The target is a bacterial lysozyme: MVGDYSIRPCCRQFYGRNLIAQGISEEEARVLLERDVARAWHEVREHLPWAESQLSVVRFAVLVNMTFNLGIQGLLGFHEMLQALQQGDYAGAADAMVQSLWYQQTGERARTLVEQMRSNRWPALPRTTAL

The starting design is a 64-residue minibinder: FEFLKFVKKKFKNEKEVEDKLNEAFQEFFRELEKKGFKSLSAKELGKEFGKLADEFIDWIFKNQ

This is the structural model for those sequences.
């Protein structure tokens, strides 16, 4: 029972014992996440400067999400998708996404992102609480 | 990208982690639409995502 202080000060570190031994804590994981998201957003802006002003936030978010998972070089390889986006052909962009190996290998998240690109609507939130 | 590599290495349920992360992204972008994302730098956007991701990161570290 005694030692609640040592447990509480270590709460954000205790489930990372292996992570701390490997050099990463919960706070360090958050910093990594923040930097990865910032980098993805920056790289999309840098390599696709037309996208932020031309696309809605719904469609721009697709590019950031894909970059976070693929890296910017992976995103830039979607040549047909990007050409369609630059021309305002969002159905063509979504079709190009569907034809990719990324779509075949990513599953439901890829489907959600394709629908987001095609429809310009945010996906429905998971309805786990509705049950 | 270093976060996903690290998390995937530590967790057996990669799909569940990816689904939770996607939920956090979608919630974050919905909030950004209300605020106007063009007013924020990439660094600020990363920081804002980190704040919304606290529950996700807590969940990850509780479920390893």
């Amino acid at each position: 029972m005694v030692g609640d202080y040592s447990i509480r000060p270590c709460c954000r570190q205790f489930y990372g014992r292996n992570l701390i031994a490997q050099g990463i804590s919960e706070e360090e994981a958050r910093v990594l996440l923040e930097r990865d998201v910032a980098r993805a957003w920056h790289e999309v802006r840098e390599h696709l400067p037309w996208a932020e002003s031309q696309l809605s936030v719904v469609r721009f978010a697709v590019l950031v999400n894909m970059t976070f998972n693929l890296g910017i070089q992976g995103l830039l390889g979607f040549h047909e998708m990007l050409q369609a986006l630059q021309q305002g052909d969002y159905a063509g962009a979504a079709d190009a996404m569907v034809q990719s190996l990324w779509y075949q290998q990513t599953g439901e998240r890829a489907r959600t992102l394709v629908e987001q690109m095609r429809s310009n609507r945010w996906p429905a939130l998971p309805r786990t609480t509705a049950l | 990208f270093e976060f996903l590599k690290f998390v995937k290495k530590k967790f057996k349920n990669e799909k569940e982690v990816e689904d939770k992360l996607n939920e956090a992204f979608q919630e974050f972008f919905r909030e950004l639409e209300k605020k106007g994302f063009k007013s924020l730098s990439a660094k600020e956007l990363g920081k804002e995502f980190g704040k919304l991701a606290d529950e996700f990161i807590d969940w990850i570290f509780k479920n390893q």

The binder's three helices lie against a mostly helical site. The target offers nonpolar side chains, including Leu33, Val37, Trp41, Phe68 and Trp122, alongside charged ones such as Glu26, Arg30, Glu34 and Arg109. All structures and outcomes here come from comparing predicted interfaces, not from measurement. Each trial makes a substitution in the best design so far, called the reference.

What does F37D do in the binder's loop between helices 2 and 3?

Result: Predicted affinity is about the same. Binder Phe37 rests against target Trp41, Glu52, Val57 and Phe60, while the short, charged aspartate finds no lasting partner. The contacts do not explain why this costs so little.

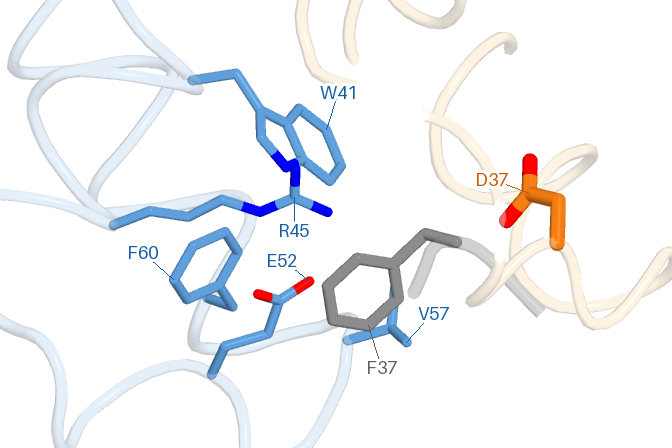
F37D near target Trp41, Glu52, Val57 and Phe60, with the old side chain gray, the new one orange and target residues blue. Dashes in these pictures mark polar contacts in a single prediction; some don't hold up in repeat predictions, and the text doesn't count them.

What about F37N, an uncharged polar residue in the same place?

Result: Predicted binding is again essentially unchanged. Asparagine gives up the same contacts as aspartate, which suggests that charge matters little here. The starting design remains the reference.

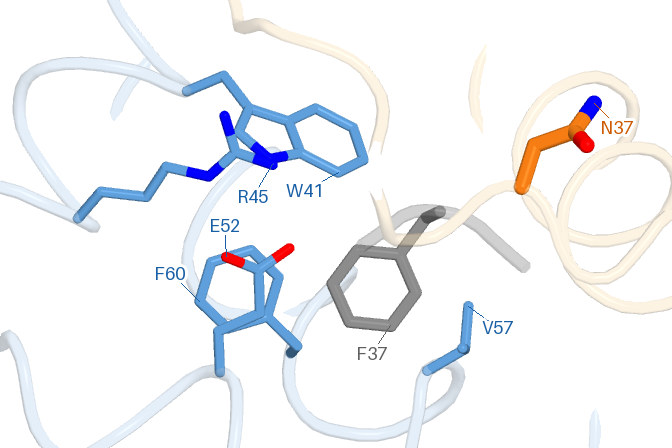
F37N beside target Trp41, Glu52, Val57 and Phe60.

How does F3I, in helix 1, fare?

Result: It is predicted to improve binding and becomes the reference. Isoleucine keeps phenylalanine's contacts with target Ala29, Leu32 and Leu33 and its backbone hydrogen bond to Asp36, and now also packs against that aspartate. Contacts shift elsewhere too: binder Phe28 reaches target Trp41, while binder Leu40 loses a backbone hydrogen bond to target Arg45. The gain may therefore not be purely local.

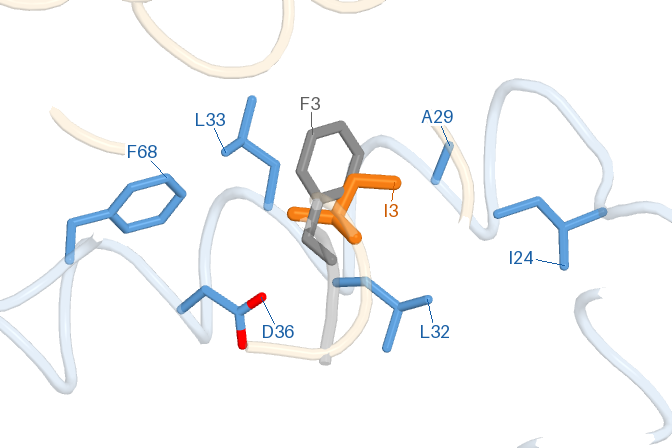
F3I among target Ala29, Leu32, Leu33 and Asp36.

What happens when L21P puts proline into helix 2?

Result: Predicted affinity decreases sharply. Binder Leu21 lies against target Phe68, but with proline the binder can no longer be placed reliably on the target. Proline lacks the backbone hydrogen that helical bonding needs, so it probably distorts a helix that supplies much of the interface.

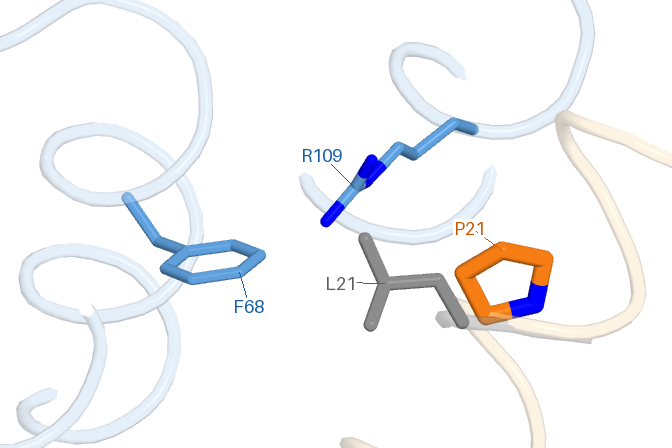
L21P with target Phe68 and Arg109.

Does L4T, in helix 1, make a difference?

Result: The design ranks level with the reference and is not kept. The smaller, more polar threonine loses leucine's contact with target Phe68, and binder Ile3 loses its backbone hydrogen bond to target Asp36. Neither interaction appears essential.

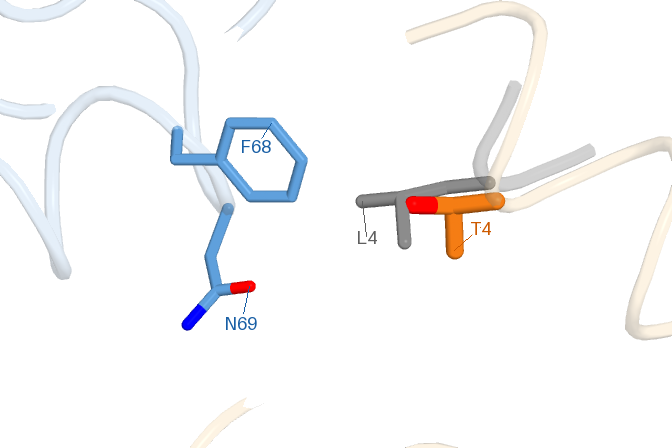
L4T next to target Phe68 and Asn69.

What does F1M do at the binder's N-terminus?

Result: The design is predicted to bind more tightly, and Met1 is carried forward. Phenylalanine lies across target Asp36, Arg39, Ala40 and Phe68, whereas methionine only grazes Asp36 and Phe68. A flexible chain may suit this partly charged surface better than a rigid ring, though the contacts alone do not account for the gain.

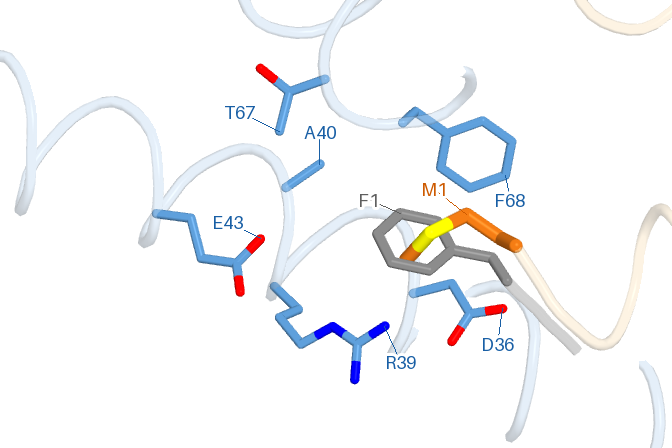
F1M with target Asp36, Arg39, Ala40 and Phe68.

What comes of adding a small side chain to helix 3 with G50S?

Result: Predicted affinity holds steady, and glycine stays. The serine forms a hydrogen bond to target Glu34, which glycine hardly reaches. Such a bond may simply replace one that each partner would otherwise make with water.

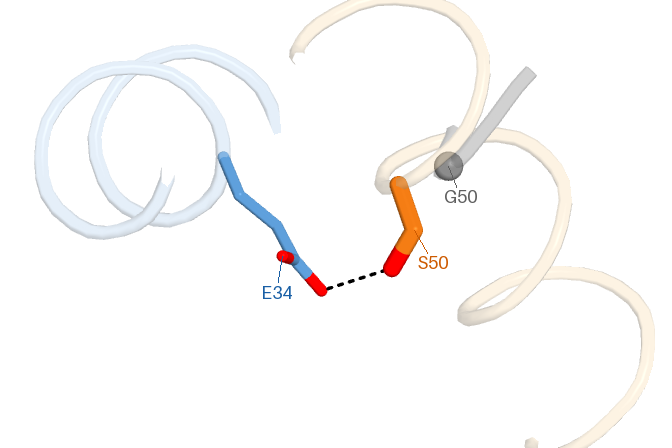
G50S and target Glu34.

Back in the loop, how does F37V compare?

Result: It brings a large predicted loss. Valine fails to hold phenylalanine's contacts with target Trp41, Glu52, Val57 and Phe60, but so do aspartate and asparagine, so that cannot be the whole reason. Here binder Phe49 also loses target Ala38 and Trp41, and binder Ala53 loses target Arg30. Valine branches close to the backbone and may reshape the loop enough to shift helix 3, although the reference has also changed since those trials.

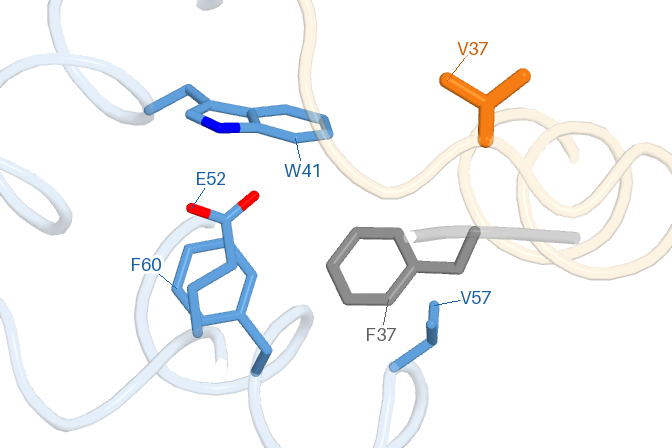
F37V beside target Trp41, Glu52, Val57 and Phe60.

What follows from D54K, a charge reversal in helix 3?

Result: Predicted affinity increases, making this the new reference. Binder Asp54 forms a salt bridge with target Arg30, while lysine merely lies against that arginine, and binder Gln26 loses its hydrogen bond to target Gln116. These changes do not explain the gain. One possibility is that positive charge suits the wider surface, which includes target Glu26 and Glu34.

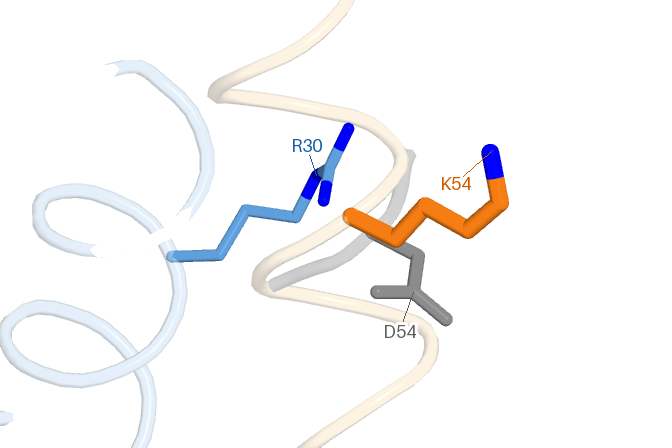
D54K and target Arg30.

How does the interface respond to F49W, a larger ring in helix 3?

Result: The design is predicted to bind far more weakly. Binder Phe49 sits against target Val37, Ala38 and Trp41. Tryptophan keeps Val37 but otherwise shifts to target Leu33 and Glu34, and binder Leu52 loses its own contact with Val37. The bulkier ring probably does not fit the space beside Trp41.

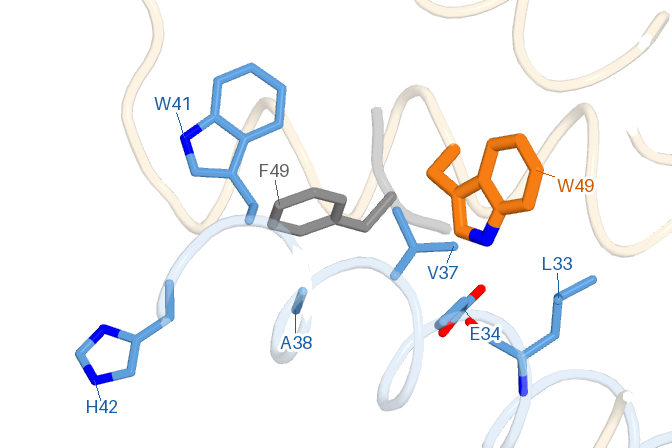
F49W among target Leu33, Glu34, Val37, Ala38 and Trp41.

What is the effect of E33N in helix 2?

Result: It is predicted to impair binding. Binder Glu33 touches target Val57 and hydrogen-bonds to target Trp122. Asparagine keeps the Val57 contact but loses the bond, probably because it is too short. Binder Gln26 regains its bond to target Gln116, which apparently does not compensate.

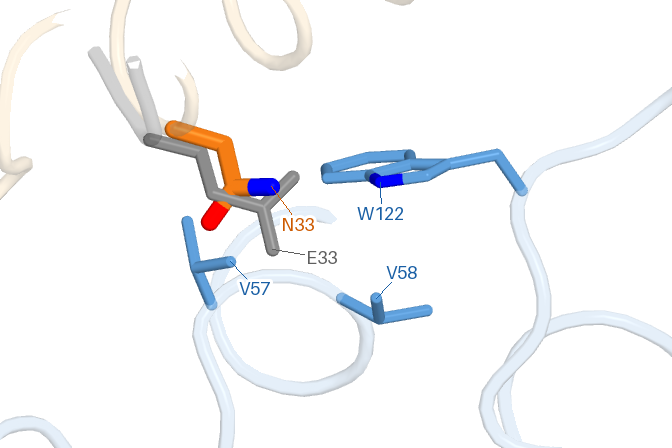
E33N with target Val57, Val58 and Trp122.

What about D58K, one turn along helix 3 from Lys54?

Result: There is no clear predicted change, so Asp58 stays. The aspartate sits close to the like charge of target Glu26 but also forms a salt bridge with target Arg30. Lysine only brushes Glu26, so removing a repulsion and an attraction together may cancel out.

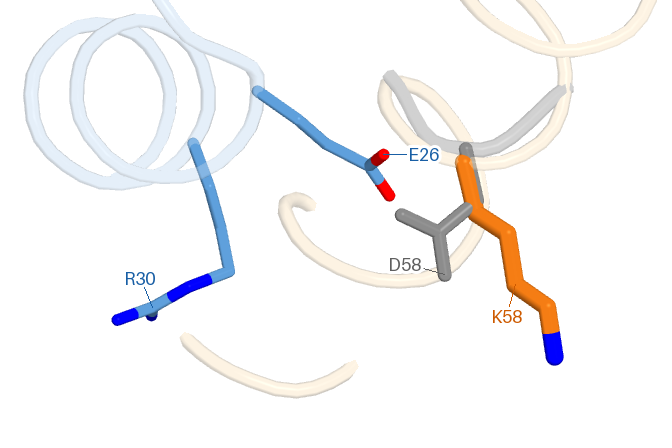
D58K near target Glu26 and Arg30.

Does R30K, exchanging positive residues in the binder's helix 2, matter?

Result: The design ranks about the same and is set aside. Lysine lies against target Trp122 as arginine does, but lacks its hydrogen bond to the backbone of target Pro123. That bond seems dispensable.

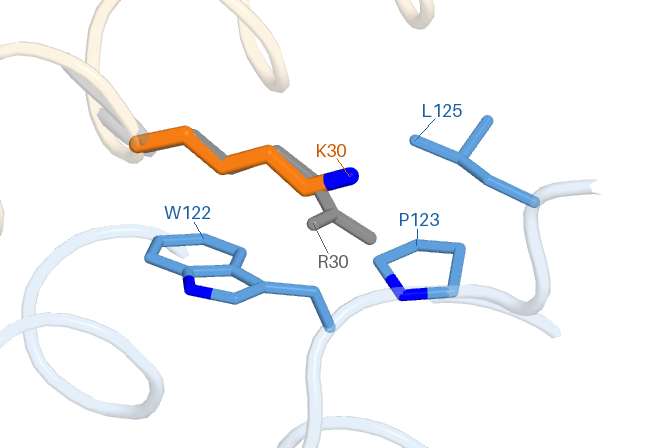
Binder R30K with target Trp122, Pro123 and Leu125.

How does L21K, placing a charge in helix 2, turn out?

Result: Predicted binding is much as before, and Leu21 is retained. Lysine preserves the contact with target Phe68 and adds hydrogen bonds to target Asn65 and Asn69, while binder Glu18 also bonds to Asn69. Unlike proline, lysine is comfortable in a helix, which may be why it is tolerated.

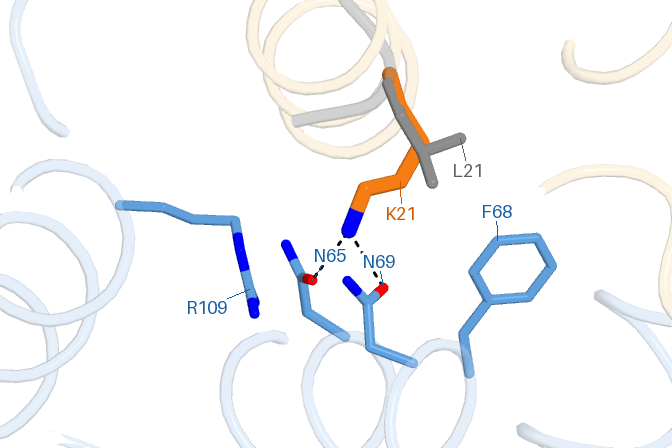
L21K beside target Asn65, Phe68 and Asn69.

What happens next door with N22F?

Result: This is a predicted gain, and Phe22 joins the reference. Asparagine hydrogen-bonds to target Asn65, whereas the ring spreads across target Asn65, Arg109, Thr112 and Leu113. Binder Gln26 also recovers its bond to target Gln116. Covering the leucine and the carbon-rich parts of its polar neighbours is probably worth more than the bond given up.

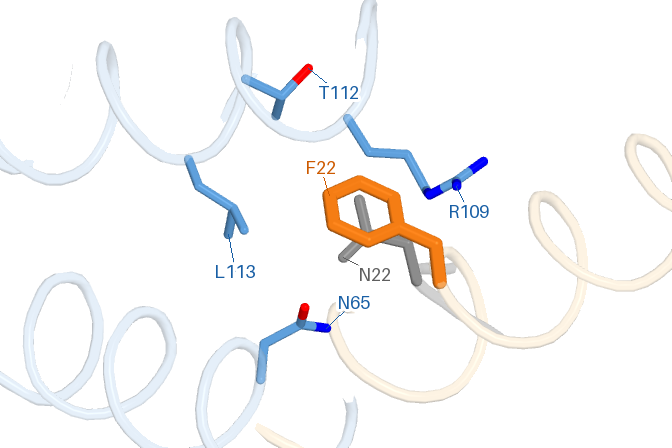
N22F among target Asn65, Arg109, Thr112 and Leu113.

What does G46R do in helix 3?

Result: Predicted affinity hardly moves, and the reference stands. Arginine could in principle pair with target Glu34, but like glycine it makes only glancing contact. A nearby opposite charge does not guarantee a salt bridge.

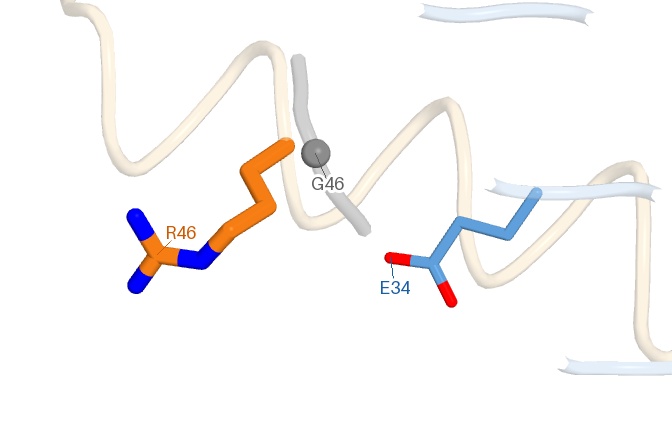
G46R and target Glu34.

How does the neighbouring substitution L45V fare?

Result: The design ranks lower. Both leucine and valine touch target Trp41, and farther away binder Phe61 loses target Leu19, but that contact also disappears with G46R at no evident cost. The shorter valine may cover Trp41 less well, or its weaker preference for helices may unsettle helix 3.

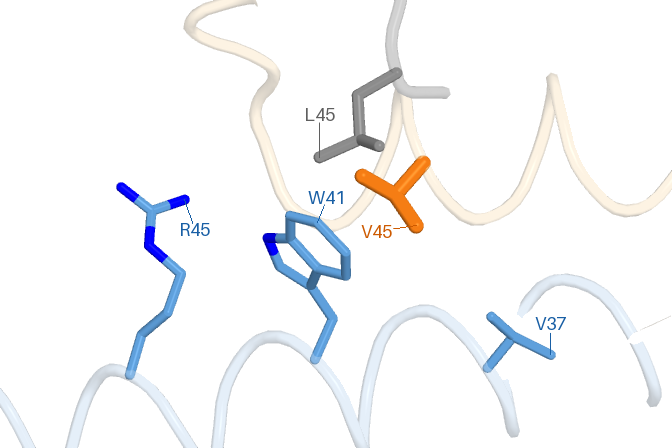
L45V with target Val37, Trp41 and Arg45.

What does G50S do now that Lys54 and Phe22 are present?

Result: Once more, predicted binding is about unchanged, and Gly50 stays. Serine again turns a marginal contact with target Glu34 into a hydrogen bond, while binder Phe61 loses target Leu19. In neither background does the added bond bring a net benefit.

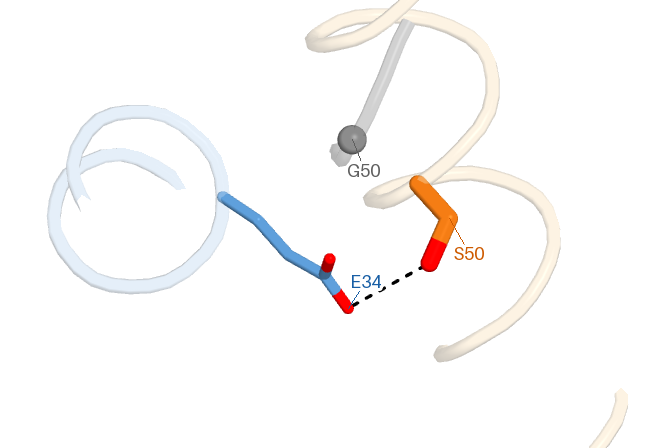
G50S beside target Glu34.

What if I3F restores the original residue in helix 1?

Result: The design ranks alongside the reference, which keeps Ile3. Both residues contact target Ala29, Leu32 and Leu33, and phenylalanine adds a backbone hydrogen bond to target Asp36. Elsewhere, binder Phe11 reaches target Tyr15 and Asn18, while binder Lys54 leaves target Arg30. Isoleucine's earlier advantage seems to depend on the rest of the sequence.

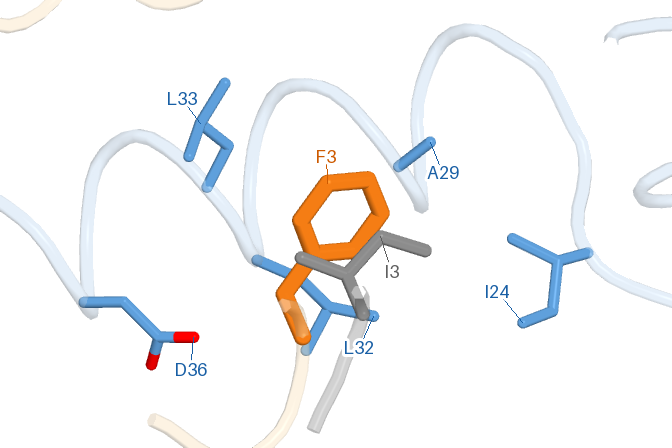
I3F among target Ala29, Leu32, Leu33 and Asp36.

The best design overall is F1M+F3I+N22F+D54K, which has a confidently modelled interface and is predicted to bind far more tightly than the start.

Its sequence is: MEILKFVKKKFKNEKEVEDKLFEAFQEFFRELEKKGFKSLSAKELGKEFGKLAKEFIDWIFKNQ

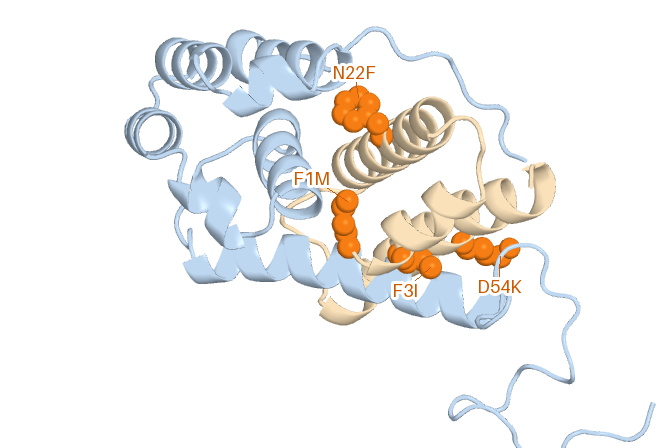
The final complex, with the target pale blue, the binder pale orange and the side chains that differ from the start as orange spheres.

Against this target, the predictions favor a broad nonpolar face on intact helices. Binder Phe28, Phe29, Leu32, Leu45 and Phe49 gather around target Trp41, and size appears to matter there: leucine is preferred to valine at 45, and phenylalanine to tryptophan at 49. Binder Ile3, Phe56 and Ile57 cover target Leu33, with either isoleucine or phenylalanine serving at position 3 in the final background. Of all these positions, only 3, 45 and 49 are tested directly.

The predictions also favor phenylalanine at binder position 22, facing target Arg109 and Leu113, and glutamate at 33, long enough to hydrogen-bond to target Trp122. Methionine is preferred to phenylalanine at binder position 1, and lysine to aspartate at 54, for less certain reasons. Extra hydrogen bonds from binder positions 21 and 50 offer no clear predicted gain. Besides tryptophan at 49, the substitutions most strongly disfavored are proline at 21 and valine at 37, a loop position that otherwise tolerates small polar residues in the starting design.